# Mutating a nanobody against an RNA methyltransferase

The target, an RNA methyltransferase or possibly one domain of it: MAYDEGLAERLDSLLIQLPDISTKKMFGGLGYLLAGNMCVGIWKDALIIRVGPEMAEQLLTRPHVRPFDITGRPMKGWAMVMAEGLTEDEQLEAYVDLSVNFVSDLPAK

The starting binder, a nanobody (VHH): QVQLVESGGGLVQAEGSLRLSCLVSGDTSGQIYMGWYRQAPGKQREFVARINILGIIEYADSVRGRFTISKDNSKKTLYLQMGSLQPEDTAVYYCRLGRYNGYWGQGTQVTVSS

Modelled complex:
């Protein structure tokens, strides 16, 4: 199994009620798209978030937040939140909400 | 159940400063945002600043660099430090707990004279 199914269940609970939410399997993980734009995802047991360059730089100074660099180079505007930073449901919701806020302002695809 | 009480508003000259406080009482479980909004006469209520439970802060462009939001969890108080005030900042300032389904305070008047 390529991604934590428990984290997927938690994300489903947060996102299922949003209009135009869809999912796409990625190599080794799961992506959630909002109106066609990648929003959040799961890679192994980590949360992948898309928050834009300025927010990503701020978040990278926090405990348990790392660059999203599984392709060999960090992707600007993205971050990984390790499982230790997602223990509480409010933590997960807060990180997901940052991504939803950012992606909601993007043009639909 | 939840109550929000703002204080610290008043009359101040342009370029002056004020610090607003919002005392929060009751059960805040499940709320991930606290923030400030304002409403000038004849205008819609608008976002000013918010802080989430992770400590991540967002500001409206019109106040960035001049206002500072902070909170003291031990005192259950949210603050808004307002500097370099201009007449355009004149409004009733409201404390907000929550984002969608949440609570409002009754507001505190801030008046900036030229």
């Amino acid at each position: 199994m390529a991604y934590d199914e428990g984290l997927a269940e938690r994300l489903d609970s947060l996102l299922i009620q949003l209009p135009d939410i869809s999912t796409k399997k990625m190599f080794g993980g799961l992506g959630y798209l909002l109106a066609g734009n990648m929003c959040v995802g799961i890679w192994k047991d980590a949360l992948i978030i898309r928050v834009g360059p300025e927010m990503a730089e701020q978040l990278l100074t926090r405990p348990h937040v790392r660059p999203f660099d599984i392709t060999g180079r960090p992707m600007k505007g993205w971050a990984m939140v390790m499982a230790e930073g997602l223990t509480e449901d409010e933590q997960l919701e807060a990180y997901v909400d940052l991504s939803v806020n950012f992606v909601s302002d993007l043009p639909a695809k | 159940q939840v109550q929000l009480v703002e204080s610290g508003g008043g009359l101040v000259q342009a370029e002056g400063s004020l610090r607003l406080s919002c005392l929060v009482s009751g059960d805040t479980s499940g709320q991930i945002y606290m923030g400030w909004y304002r409403q000038a006469p004849g205008k819609q209520r608008e976002f000013v600043a918010r802080i989430n439970i992770l400590g991540i802060i967002e500001y409206a462009d019109s106040v960035r660099g001049r206002f500072t939001i902070s909170k003291d969890n031990s005192k259950k108080t949210l603050y808004l430090q307002m500097g370099s005030l201009q007449p355009e900042d004149t409004a009733v300032y409201y404390c907000r707990l929550g984002r969608y389904n949440g609570y409002w305070g009754q507001g505190t008047q801030v008046t900036v004279s030229s």

Residues are numbered sequentially along each chain, not by an antibody scheme. The site is mostly helical. The binder's CDR1 and CDR3 loops face a polar stretch of the target formed by Glu90, Glu93, Asp97 and Asn101. Its CDR2 lies against a largely hydrophobic patch of target Met55, Leu59, Ala94, Tyr95 and Leu98, bordered by Gln91 and the loop residue Arg62.

All structures and outcomes here are computed predictions, not measurements. Each round mutates the parent, meaning the best design so far, and is judged against it.

## Round 1: I56W

I56W makes the nanobody much less likely to bind, by the model. In the parent, CDR2's Ile56 nestles among target Met55, Leu59, Arg62 and Leu98, whereas the mutant cannot be placed reliably. Tryptophan is hydrophobic too, but its rigid indole is probably too large for this space.

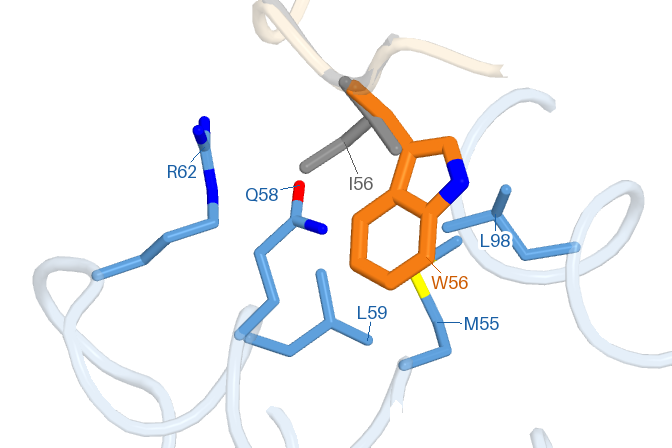
I56W overlaid on the parent's pose near target Met55, Leu59, Arg62 and Leu98, with the old side chain gray, the new one orange and target residues blue. These views use one predicted model apiece and draw its polar contacts as dashes; the text counts only contacts that most of the models share.

## Round 2: I53V

With I53V, the modelled likelihood of binding is about the same. Valine rests against target Glu90 just as isoleucine does at this CDR2 position, and binder Ile32 picks up target Ala94. The extra carbon seems to matter little, and the parent keeps Ile53.

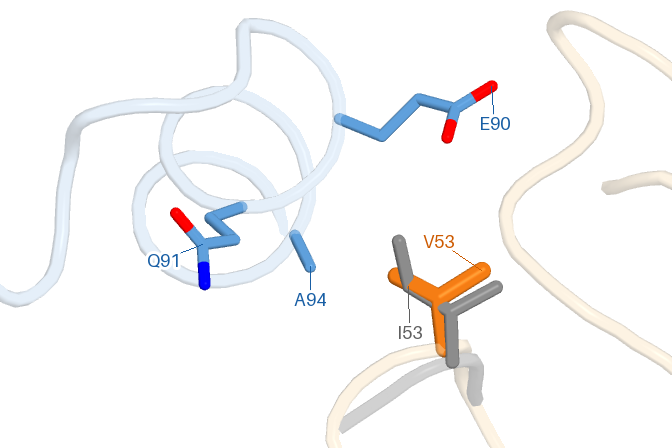
I53V beside target Glu90, Gln91 and Ala94.

## Round 3: I32V

The model finds the I32V mutant more likely to bind. Both side chains lie against target Glu90 and Glu93, and the gain appears away from this CDR1 position, where binder Tyr100 now meets target Leu18. A smaller branched residue may let the nanobody settle a little differently. Val32 is carried forward.

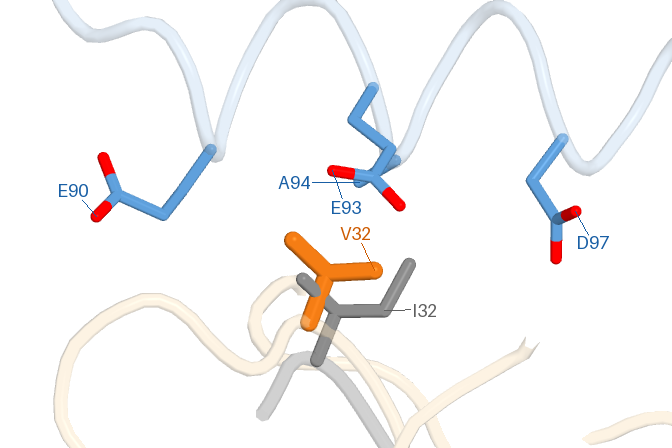
I32V with target Glu90, Glu93, Ala94 and Asp97.

## Round 4: L54A and R99Y

Together, L54A and R99Y leave the design far less likely to bind, and the model settles on no dependable pose. The parent's Leu54 covers target Ala94 and Tyr95, with a backbone hydrogen bond to Arg62, while its Arg99 only grazes target Asp97, Val100 and Asn101. Alanine gives up hydrophobic surface and tyrosine removes a positive charge near an acid, so either could be responsible.

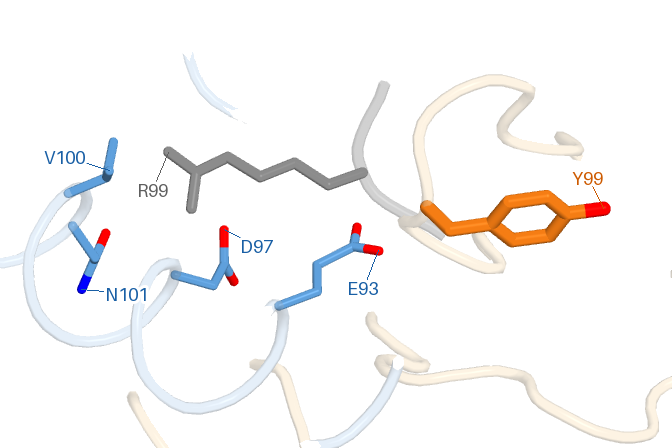
R99Y overlaid on the parent's pose near target Glu93, Asp97, Val100 and Asn101.

## Round 5: Y33N and N101L

The pair Y33N and N101L is more likely to bind, by the model. Binder Tyr33, which in this parent only brushes target Asp97, becomes an asparagine that hydrogen bonds to it. A short amide is a natural donor for a carboxylate. In CDR3, the binder's Asn101 skims target Gln17, and Leu101 makes no lasting contact. Elsewhere, binder Ile56 gains target Arg62 and binder Glu58 gains target Leu98.

The hydrogen bond is a tempting explanation, but neither mutation is tested alone. Both enter the parent.

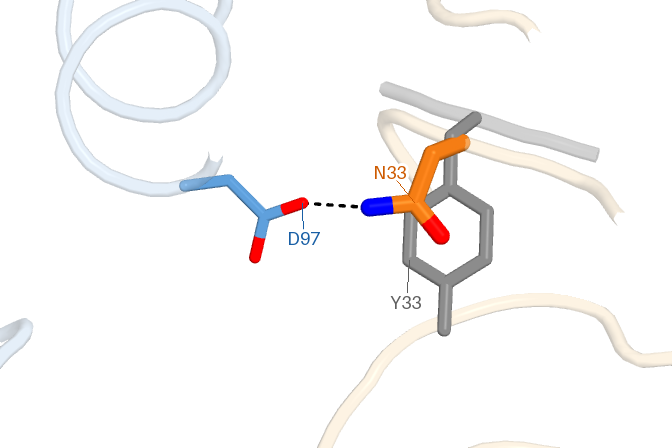
Y33N next to target Asp97.

## Round 6: R50Q and I57L

Predicted binding becomes much less likely with R50Q and I57L. In CDR2, Arg50 leans on target Asn101, whereas Gln50 hydrogen bonds to target Asp97. Position 57 stays at the fringe of target Met55, and binder Arg99 loses target Val100. A new hydrogen bond evidently need not improve a design, though the two mutations cannot be separated here.

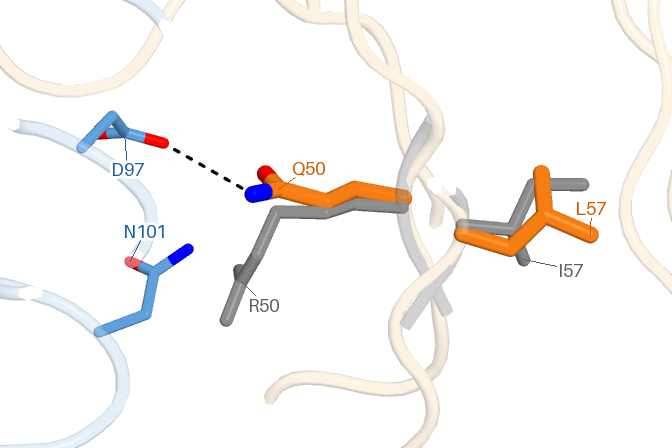
R50Q and I57L, with target Asp97 and Asn101.

## Round 7: G30R

G30R is less likely to bind, according to the model. CDR1's Gly30 sits at the edge of target Glu93, and arginine only brushes Glu90, forming no salt bridge. Binder Tyr100 gains target Gln17. These contacts do not explain the decline, though the loop may need glycine's flexibility.

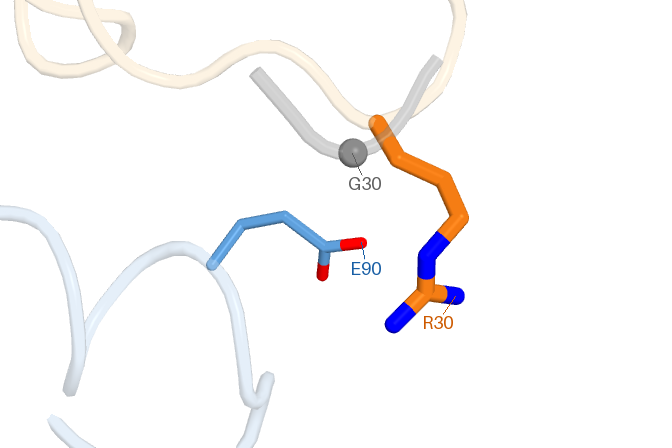
G30R near target Glu90.

## Round 8: N52D and L54Q

Combining N52D with L54Q makes binding far less likely in the model, which finds no convincing arrangement of the complex. The parent's Asn52 lightly touches target Ala94 and Leu98, and its Leu54 covers Ala94 and Tyr95. A charge and a polar amide would both be costly to bury against this hydrophobic patch, and either may be the cause.

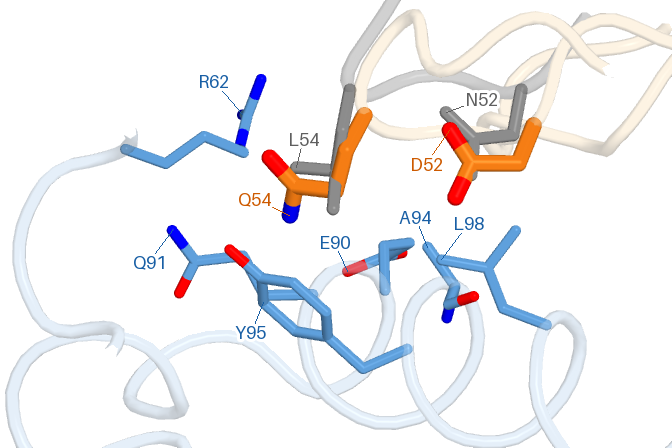
L54Q and N52D overlaid on the parent's pose near target Arg62, Ala94, Tyr95 and Leu98.

## Round 9: V32E

By the model, V32E leaves the nanobody less likely to bind. Val32 fits against target Glu90, Glu93 and Ala94, but glutamate holds no consistent contact. Binder Asn33 also loses its hydrogen bond to target Asp97, and binder Arg99 leaves target Val100. Repulsion from the target's glutamates plausibly adds to the loss of a compact fit.

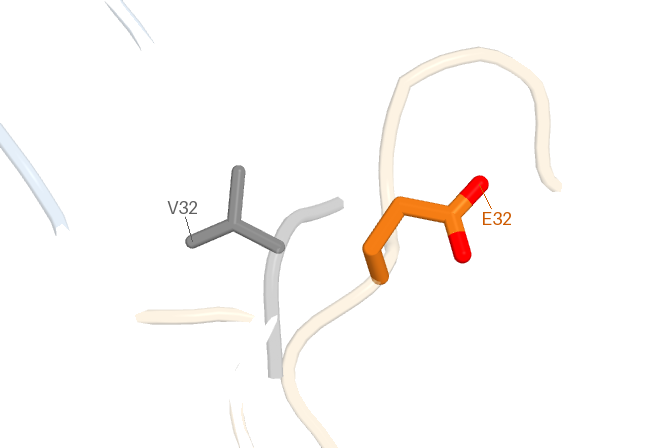
V32E, with the parent overlaid on the new pose and no target residue close enough to draw.

## Round 10: Y100I

The Y100I mutant is predicted to be much less likely to bind. Tyr100 in CDR3 lies against target Leu18, which isoleucine scarcely reaches, and neighbouring Arg99 loses target Val100. Hydrophobicity alone seems insufficient here, and a longer side chain may be needed.

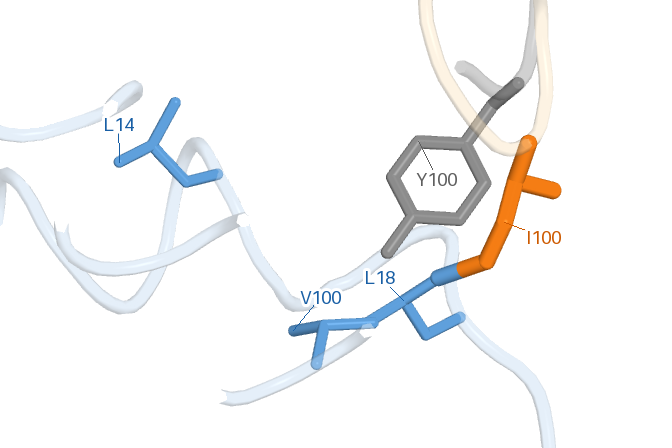
Y100I with target Leu14, Leu18 and Val100.

## Round 11: V32Q and R99Y

V32Q with R99Y is also far less likely to bind, by the model. Gln32 keeps none of valine's contacts with target Glu90, Glu93 and Ala94. Tyr99 lies against target Glu93 and Asp97, but lacks arginine's salt bridge to Asp97 and its contact with Val100. Binder Arg50 now pairs with that aspartate and binder Leu54 gains target Arg62, without rescuing the design.

Blame cannot be assigned, but a neutral residue also losing contact at position 32 suggests that shape matters there as well as charge.

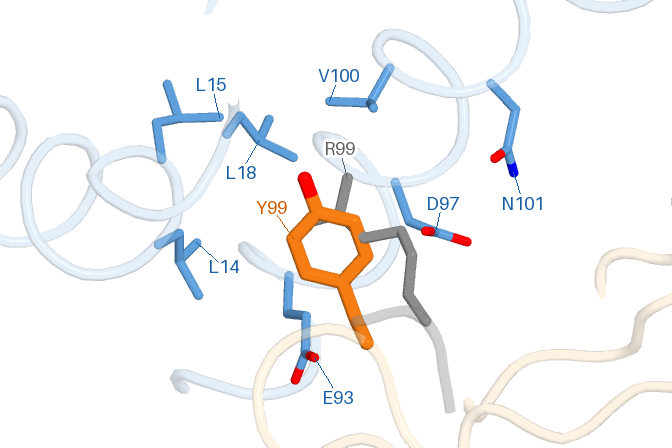
R99Y with target Glu93, Asp97, Val100 and Asn101 among the surrounding residues.

## Round 12: R50Y and R99E

With R50Y and R99E, the model judges binding much less likely and offers no trustworthy pose. The parent's Arg50 contacts target Asn101, and its Arg99 touches target Val100 and forms a salt bridge with Asp97. Two positive charges disappear, and a negative one arrives opposite the aspartate. Repulsion is plausible, but the tyrosine could be enough by itself.

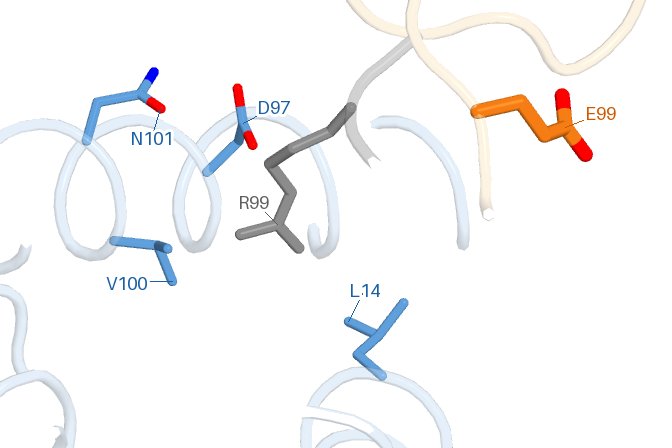
R99E overlaid on the parent's pose near target Leu14, Asp97, Val100 and Asn101.

## Round 13: V32I

Restoring the starting residue with V32I makes the design far less likely to bind, by the model. Isoleucine fails to hold target Glu90, Glu93 or Ala94, while binder Arg99 trades target Val100 for a salt bridge with Glu93. Ile32 does reach the target in the starting design, so the mutations from round 5 may have left less room for it.

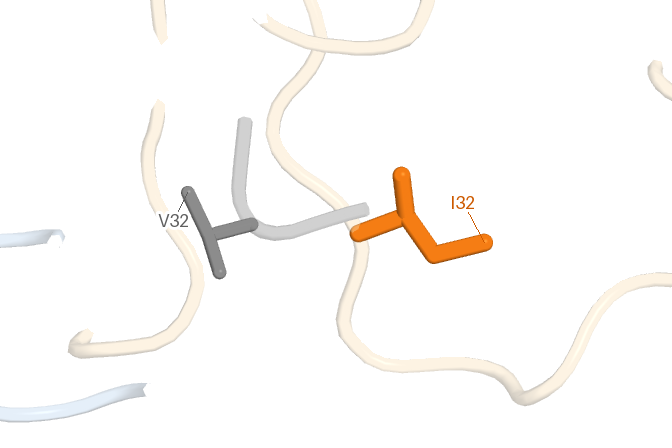
V32I, with the parent overlaid on the new pose and no target residue close enough to draw.

## Round 14: Y100W

Y100W leaves the modelled chance of binding essentially unchanged. Tryptophan preserves the contact with target Leu18 and adds target Val100, which binder Arg99 gives up. This looks like an even exchange, and it fits the idea that position 100 needs reach. Tyr100 stays in the parent.

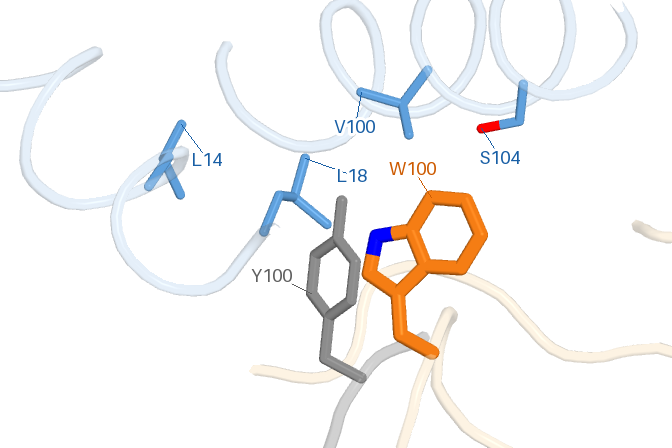
Y100W with target Leu14, Leu18, Val100 and Ser104.

## Round 15: R50Y

On its own, R50Y is much less likely to bind in the model. Arg50 lies against target Asn101, whereas the tyrosine mutant has no reliable placement. This mutation would therefore suffice to explain round 12, leaving the effect of R99E unknown. Together with round 6, it suggests that arginine's length or charge suits this acidic neighbourhood.

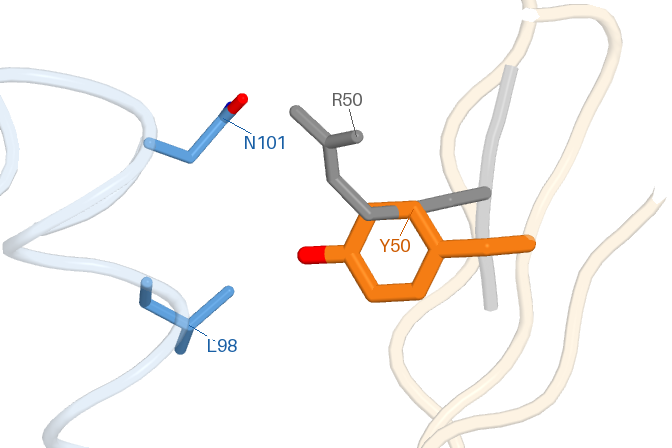
R50Y near target Leu98 and Asn101.

## Round 16: Q31Y

The model rates Q31Y about as likely to bind as the parent. Neither side chain at this CDR1 position stays in touch with the target, so the aromatic ring presumably has nothing to work against. Gln31 remains.

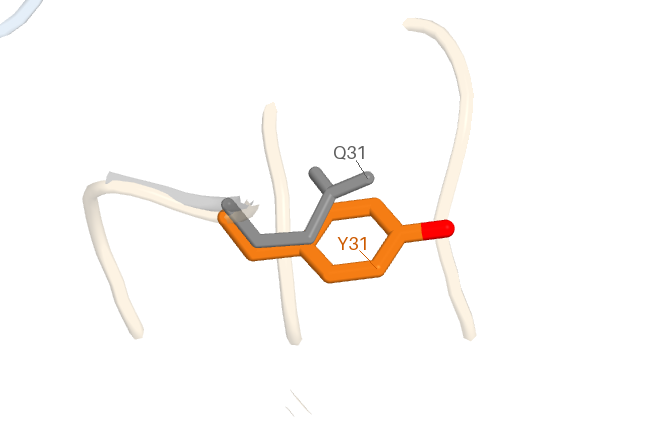
Q31Y, with no target residue close enough to draw.

## Round 17: L54F and Y100R

L54F and Y100R together yield a design that is more likely to bind, by the model. Leu54's backbone hydrogen bond to target Arg62 is gone, but Phe54 spreads across Arg62, Gln91, Ala94 and Tyr95. A flat ring suits a surface lined by tyrosine and arginine. Binder Arg100 gives up target Leu18 and only skims Gln17.

Among other binder residues, Ile53 gains target Ala94, Ile56 loses Arg62, Glu58 loses Leu98, and Arg99 no longer lies snugly against Asp97, though their salt bridge persists. Both mutations are carried forward, with the credit undivided.

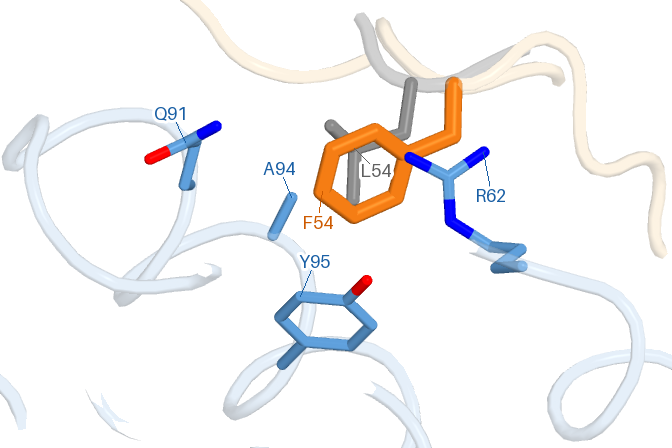
L54F with target Arg62, Gln91, Ala94 and Tyr95.

## Round 18: F54L

The reversion F54L is less likely to bind, the model predicts. Leucine recovers the backbone hydrogen bond, and binder Ile56 regains target Arg62. However, position 54 no longer covers target Arg62 and Gln91, binder Ile53 loses target Ala94, and binder Arg50 loses target Asn101. Because Arg100 is unchanged, this isolates a benefit from phenylalanine, probably through its broader coverage.

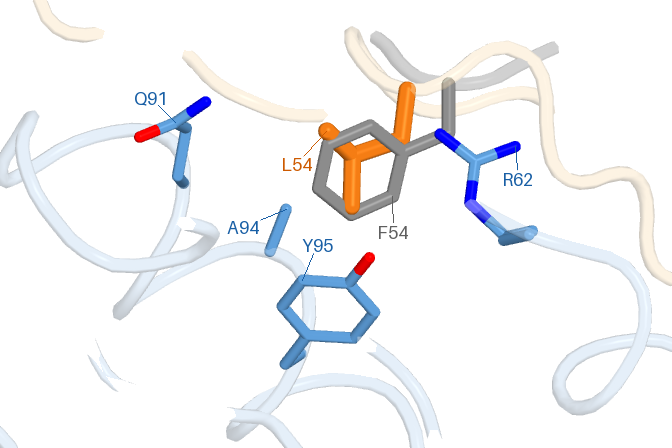
F54L with target Arg62, Gln91, Ala94 and Tyr95.

## Round 19: R99Q

R99Q makes the nanobody more likely to bind, by the model. Gln99 gives up arginine's salt bridge with target Asp97, but rests against that residue and keeps the hydrogen bond to target Asn101. Binder Arg100 now takes over the salt bridge and reaches target Leu14. Binder Glu58 regains target Leu98, while binder Arg50 lets go of target Asn101.

The adjacent arginines may have been competing for one acid, so a neutral amide at 99 could free Arg100 to engage. Gln99 is kept.

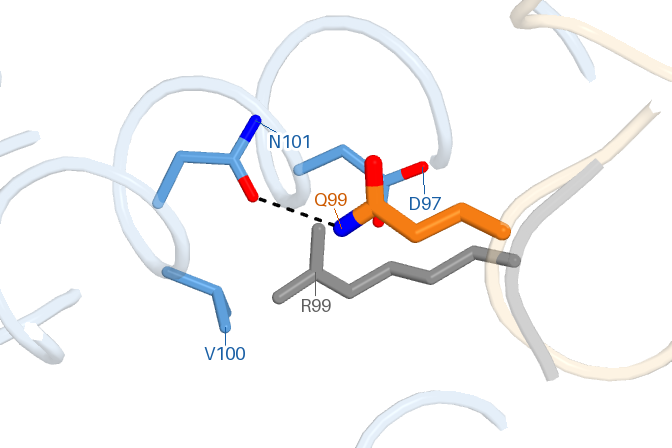
R99Q with target Asp97, Val100 and Asn101.

## The final design

The best design overall comes from round 19: QVQLVESGGGLVQAEGSLRLSCLVSGDTSGQVNMGWYRQAPGKQREFVARINIFGIIEYADSVRGRFTISKDNSKKTLYLQMGSLQPEDTAVYYCRLGQRLGYWGQGTQVTVSS

It carries I32V, Y33N, L54F, R99Q, Y100R and N101L. By the model, it is far more likely to bind than the starting nanobody, and its interface is predicted with confidence.

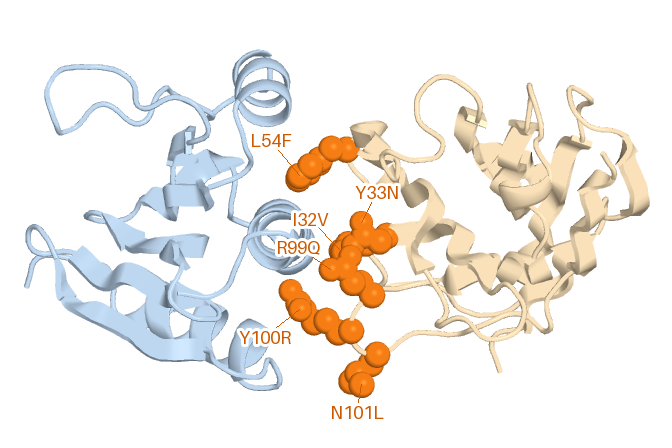
The whole final complex, with the target pale blue, the binder pale orange and the side chains that differ from the start as orange spheres.

## What this target wants from a binder

On the hydrophobic patch, the predictions favor well-sized nonpolar residues in CDR2. Phe54 covers target Arg62, Gln91, Ala94 and Tyr95, and Ile56 fits among Met55, Gln58, Leu59 and Leu98. Binder Glu58 adjoins them, touching target Met55 and Leu98 and hydrogen bonding to Asn101. Beside target Glu90, small branched residues suit: valine at binder position 32, and isoleucine or valine at 53.

On the acidic stretch, they favor hydrogen bond donors and a well-placed positive charge. Binder Asn33 bonds to target Asp97, Gln99 bonds to target Asn101, and Arg100 forms salt bridges with target Glu93 and Asp97 while touching Leu14. Glutamine at 99 is tested only with Arg100 present, so treat them as a pair.

The predictions argue for keeping binder Gly30 and Arg50, although neither is among the final contacts. They discourage tryptophan at 56, larger or acidic residues at 32, and isoleucine at 100. Small or polar residues at 54, aspartate at 52, and tyrosine or glutamate at 99 also look risky, but they appear only in double mutants.